The target is a galectin from Octodon degus.

Target sequence: MGSSTSYFYHPPNPFFASIRGGMYQYKVIVVSGNILPNGESLEINLRAGTDIAFHFKALFDEKYVVRNSQIRGSWGREETDPPGSMLLIPGQSFTVQITCEPTCYRVTVNDQHPLTYEHRLTDFPSIGHLEVTGDVMLTYVQC

Starting nanobody, numbered sequentially along the chain: EVQLVESGGGLVQAGGSLRLSCVASGIISEDGAMAWYRQPPGNERDWVATIFAGDTRYADSVKGRFTVSRDNAKNTLYLQMNSLEPEDTATYYCWDYDRQIWGQGTLVTVSS

A model of the two together, with the target as the first chain:
């Protein structure tokens, strides 16, 4: 059974796309673009229908990332790391890469300081949509 | 070769309603996301509403007034527009995210 990768060049924001075949081990999602000069946030969701398997929200002024899941209408416990090297800077380009590892999502921002998030929703084939919103202009999305 | 064709635009007075349709010439993916955008005269194309995976999203300027829906049996996306304002005047386009195609647009003019 093969999974296909879809490529989007300069897609509109907000962005929505199918993850064909759903998530699977070592599937890679890439989101690249430019952060608007007065931007406040970037949000990336991996969705299973109305559930959010992985919610990633970067808060540029606060210099950290909130990670969570929404299952059957309820948000779980937020995971945040202490502020570190936040490379999501208004006015600059960015690349966020999310890799579905066996036990967690591994996220890098501009190829630095990986963040992890243990899976809370493990029916990977059901995770069939990517949503990207926020104060960015997208240049490239791979899912 | 899927094409999207919008219809239902026209001239309407403020406070009125219109229902836009977007018909696909091929089968629309039942899981695929589709959206309405609009382009006011002399301006950039703005996002209006998206429907995907049994859920909907709306721009703040249209929340409570516009409703996006679809009928997969008819390969049709709808936009119900109520309480129309002159600022809603625009060419309305439908967008298929997965196929990355736009429709040709339908003009909505709201007079005061």

All structures and binding effects here are predictions from computer models, not measurements.

The first mutant makes three changes in the binder's CDR2: T50I, F52W and R57N. All three original residues touch the target's Phe16; Phe52 also meets target Arg47, and Arg57 forms a salt bridge with target Glu131. The changes make predicted binding much weaker. No reliable binding arrangement emerges, so the cause is uncertain, though added bulk around Phe16 and the lost salt bridge are candidates.

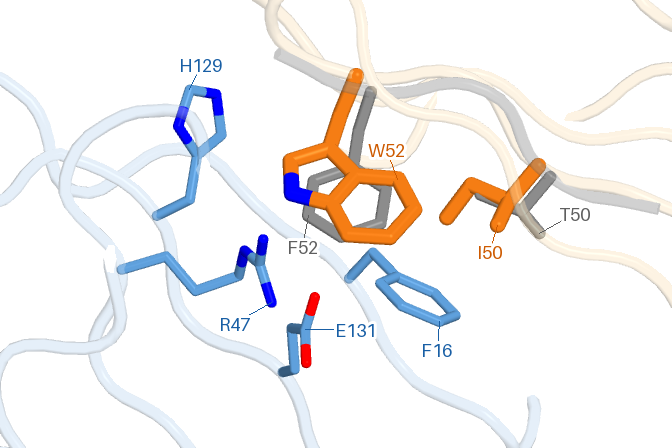
F52W and T50I near target Phe16 and Arg47, with old side chains gray, new ones orange and target residues blue. In every panel, a dashed line is a polar contact in that particular model; some don't hold up in repeat predictions, and the text doesn't count them.

Returning to the starting design as parent, F52I and D55Y replace the ring lying on the target's Phe16 and Arg47 and the aspartate paired with that arginine. This mutant is predicted to outperform the parent, and takes its place. Ile52 sits against target Phe16 and His129, Tyr55 both packs against and hydrogen-bonds to Arg47, and the binder's Trp47 now reaches Phe16. Broader packing may more than repay the lost salt bridge.

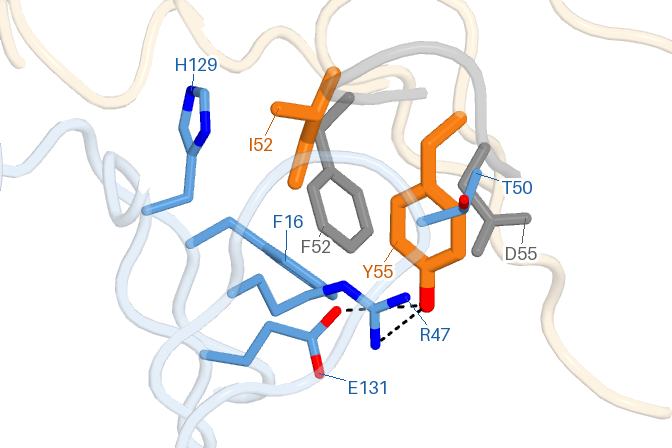
D55Y and F52I beside target Phe16, Arg47 and His129.

Next come D31Q in CDR1 and Q100L in CDR3. Asp31 hydrogen-bonds through its backbone to the target's His129, while Gln100 bonds to the backbone of target Tyr7 and rests on Phe8. With these in place, the binder is predicted to fall far short of the parent. The model cannot place it convincingly. Leucine has no side-chain group for hydrogen bonding, which may matter, but either change could be responsible.

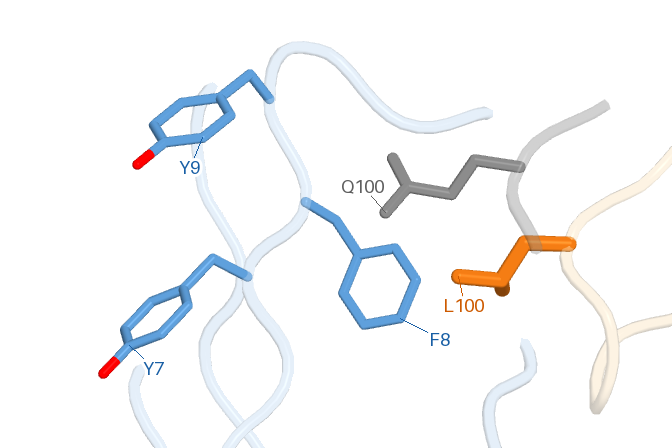
Q100L beside target Tyr7, Phe8 and Tyr9.

D31H and I52N alter that same aspartate and the isoleucine on target Phe16 and His129. They make modelled binding much weaker. His31 only grazes the target's Ser18 and His129, and Asn52 keeps His129 but loses Phe16. A backbone hydrogen bond and some nonpolar packing have gone together, and a new contact between binder Tyr55 and target Glu131 apparently cannot compensate.

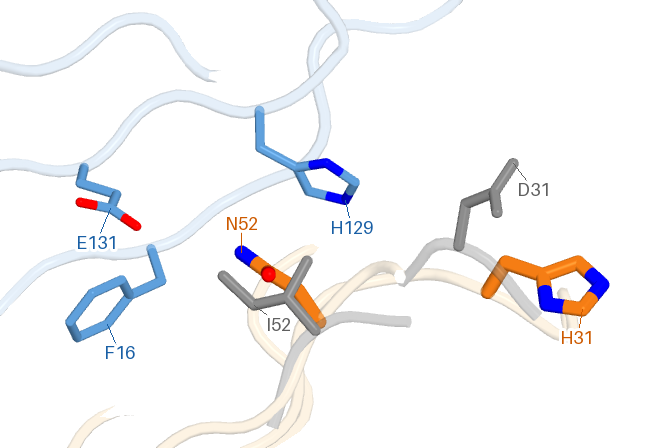
D31H and I52N near target Phe16, His129 and Glu131.

S29D changes a CDR1 serine with no steady contact, and R57Y replaces the arginine that touches target Phe16 and pairs with Glu131, close to the positively charged Arg47. The binder carrying both is predicted to outperform the parent, and both carry forward. Asp29 forms a salt bridge with the target's Arg20, as does binder Asp98, while Tyr57 packs against Phe16 and Arg47. Pairing one target arginine and relieving repulsion at another probably outweighs the lost hydrogen bonds from binder Asp31 to His129 and Tyr55 to Arg47. Binder Ile52 also trades target Phe16 for Ala17.

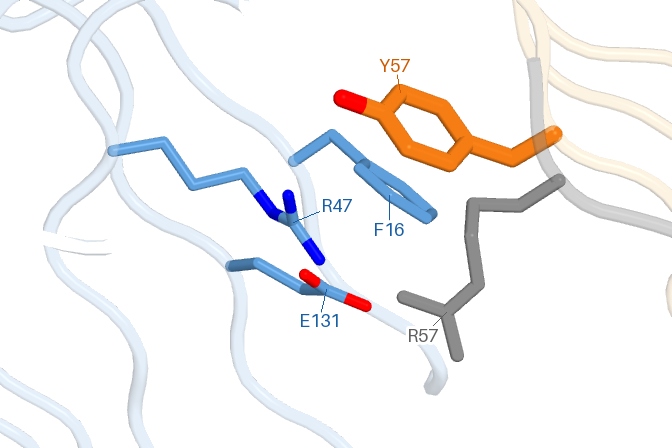
R57Y among target Phe16, Arg47 and Glu131.

The following mutant combines I52L and Y55D. Ile52 touches the target's Ala17 and His129, and Tyr55 now lies across its Gly49, Thr50 and His129. With these changes, the binder is expected to underperform the parent badly. Asp55 regains the salt bridge to target Arg47, and Leu52 leaves Ala17 to sit on His129 and Glu131. Despite some new hydrogen bonds elsewhere, a charge pair seems a poor exchange for the tyrosine's broad contact, though the leucine may share the blame.

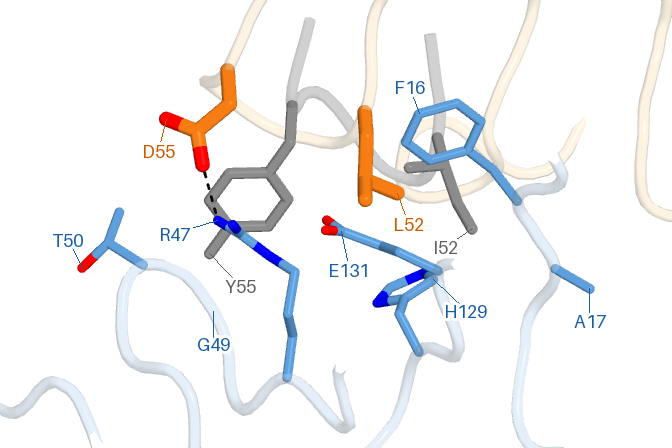
I52L and Y55D near target Ala17, Arg47 and His129.

Y97F removes just a hydroxyl from CDR3. Tyr97 packs against target Phe15 and Phe16 and hydrogen-bonds to the backbone of Pro14. The change makes predicted binding stronger and is kept. Phe97 retains both phenylalanine contacts and adds target Pro12, while binder Tyr37 gains a hydrogen bond to the backbone of target Asn13, and Tyr57 one to Glu131. This lone change suggests that the nonpolar patch suits a plain ring better, even at the price of a hydrogen bond.

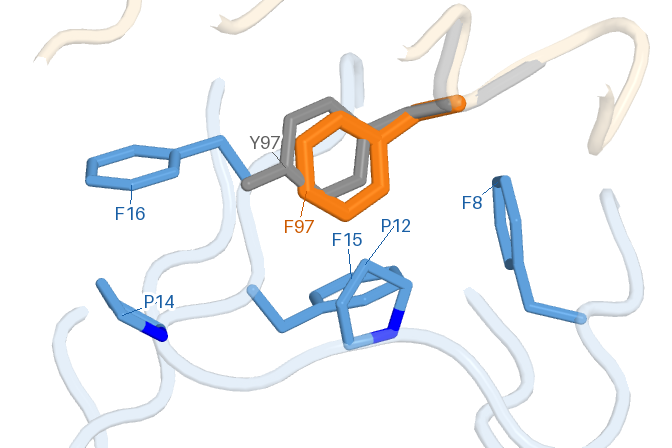
Y97F against target Pro12, Pro14, Phe15 and Phe16.

D31T, A33S and D98F arrive together. Asp31 has a backbone hydrogen bond to the target's Ser18, Ala33 touches its Phe16, and Asp98 pairs with its Arg20. This mutant is predicted to underperform the parent by a wide margin. Thr31 and Ser33 keep the old contacts and add hydrogen bonds, to Arg20 and the Phe16 backbone respectively, but Phe98 merely leans on Arg20. Removing two negative charges near that arginine is a plausible cause.

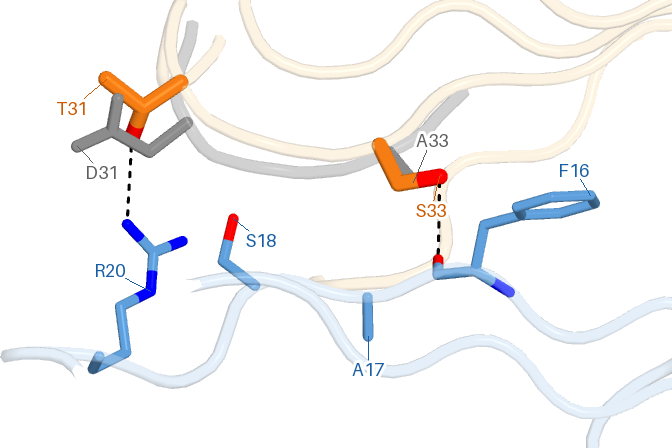
D31T and A33S near target Phe16, Ser18 and Arg20.

Y57V and W95L shrink two aromatic residues. Tyr57 contacts target Phe16 and hydrogen-bonds to Glu131, and Trp95, in CDR3, rests on target Pro12. With both in place, the binder underperforms the parent in the prediction. Val57 holds only Phe16, Leu95 scarcely reaches Pro12, and binder Tyr37 loses its bond to target Asn13. The shorter side chains probably leave too much surface uncovered.

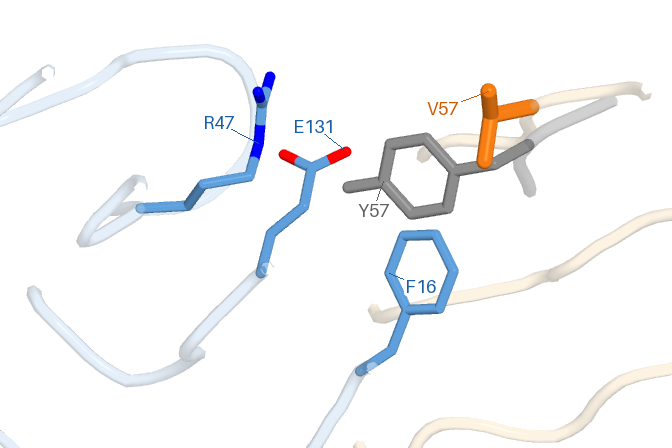
Y57V beside target Phe16, Arg47 and Glu131.

Next are A53G and G54D in CDR2, with D98E. Ala53 just brushes the target's His129, Gly54 has no lasting contact, and Asp98 pairs with target Arg20. These changes make computed binding stronger, giving a new parent. Glu98 preserves the salt bridge, Gly53 and Asp54 make no steady contact, and binder Tyr57 packs against target Arg47 again. The contacts do not clearly explain the gain.

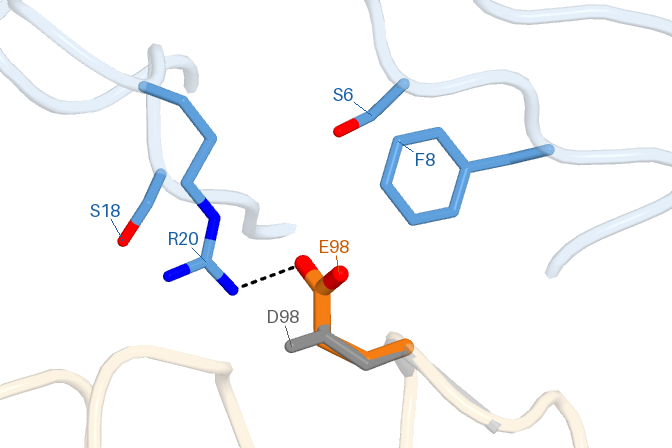
D98E near target Ser18 and Arg20.

Y57T and F97L replace the ring on the target's Phe16 and Arg47 and the ring on its Pro12, Phe15 and Phe16. The binder carrying them is predicted to do far worse than the parent. The model finds no dependable fit, perhaps because Phe16 loses two aromatic partners at once.

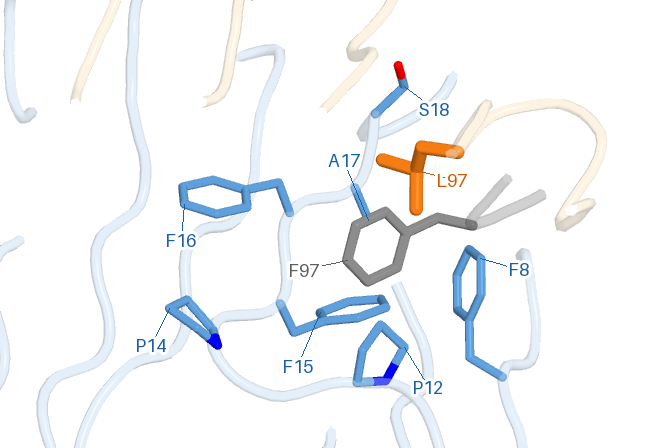
F97L near target Pro12, Phe15 and Phe16.

D29E lengthens the acid paired with target Arg20, and I52S shortens the side chain on target Ala17 and His129. With this pair, predicted binding falls well below the parent's. Glu29 keeps the salt bridge, but Ser52 hardly touches His129, and the binder's Tyr55 and Tyr57 lose their packing on His129 and Arg47 respectively. This suggests that Ile52 helps support the neighboring tyrosines, although it is not changed alone.

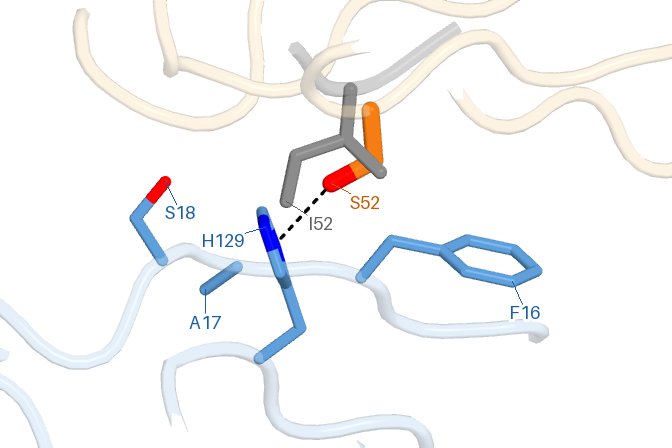
I52S beside target Ala17 and His129.

D29N neutralizes a partner of target Arg20, while F97R replaces the ring on target Pro12, Phe15 and Phe16. Together they make predicted binding much weaker. No convincing complex forms in the model. Losing a salt bridge and pushing a charge into a nonpolar patch could both contribute.

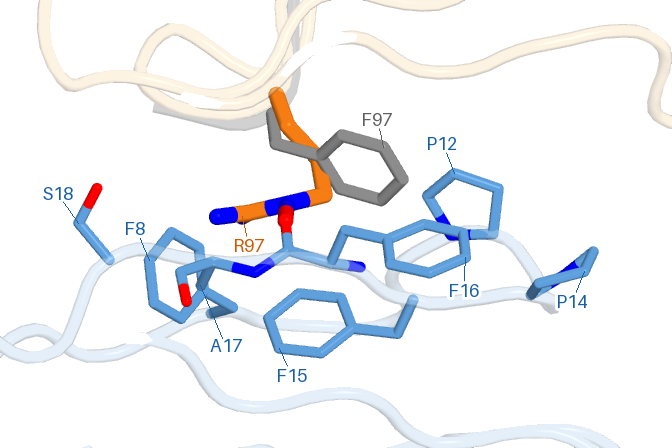
F97R near target Pro12, Phe15 and Phe16.

Another mutant combines D29E, T50M and Y55S. The binder's Asp29 pairs with target Arg20, its Thr50 touches target Phe16, and its Tyr55 covers target Gly49, Thr50 and His129. This binder is predicted to trail the parent by far, and its placement is uncertain. Since Glu29 can reach Arg20, as seen earlier, the missing ring or the longer methionine seems the likelier cause.

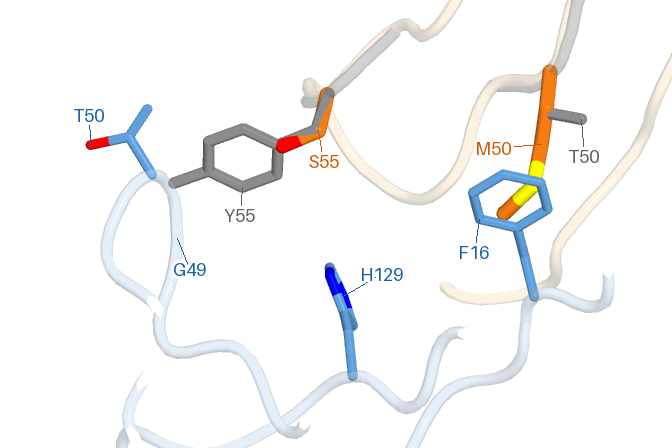
Y55S and T50M, laid onto the parent's pose, near target Phe16, Gly49, Thr50 and His129.

D29R, D31G and F97R alter the residues that meet, in turn, the target's Arg20, its Ser18, and its Pro12, Phe15 and Phe16. With them in place, the binder is expected to underperform the parent greatly. The model settles on no trustworthy arrangement. Arg29 would probably repel Arg20, and Arg97 again offers charge to a nonpolar surface.

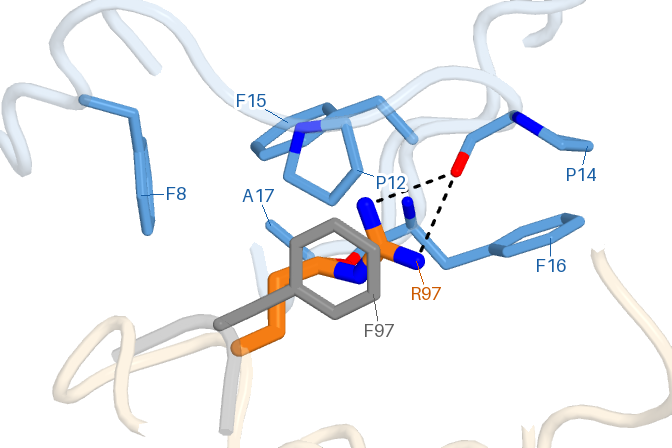
F97R beside target Pro12, Pro14, Phe15 and Phe16.

The best design overall carries S29D, F52I, A53G, G54D, D55Y, R57Y, Y97F and D98E. Its interface is modelled with confidence, and it is predicted to bind far better than the starting nanobody.

Final sequence: EVQLVESGGGLVQAGGSLRLSCVASGIIDEDGAMAWYRQPPGNERDWVATIIGDYTYYADSVKGRFTVSRDNAKNTLYLQMNSLEPEDTATYYCWDFERQIWGQGTLVTVSS

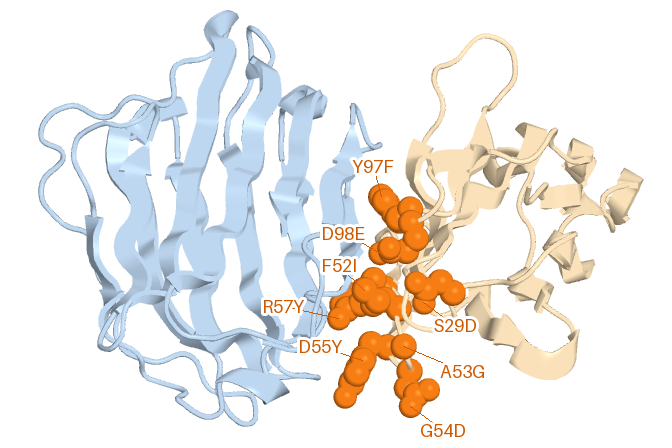
The final complex, with the target pale blue, the binder pale orange and side chains that differ from the start as orange spheres.

For this galectin, the predictions favor aromatic cover over the target's Pro12 to Phe16 stretch, supplied by binder Tyr37, Trp47, Tyr57, Trp95 and Phe97, with small Ala33 and Thr50 alongside. Near target Ala17, Arg47 and His129, they favor isoleucine at binder position 52 and tyrosines at 55 and 57. Target Arg20 appears to want acids at binder positions 29 and 98. Binder Asp31 and Gln100, bonded to target Ser18 and the backbone of Tyr7 and Tyr9, seem worth keeping.

The predictions argue against shrinking the aromatic residues, putting small polar side chains at binder position 52, removing the acids near target Arg20, or placing positive charge at binder positions 29, 57 or 97. Only Y97F is tested alone, so the other preferences are inferences from changes made in combination.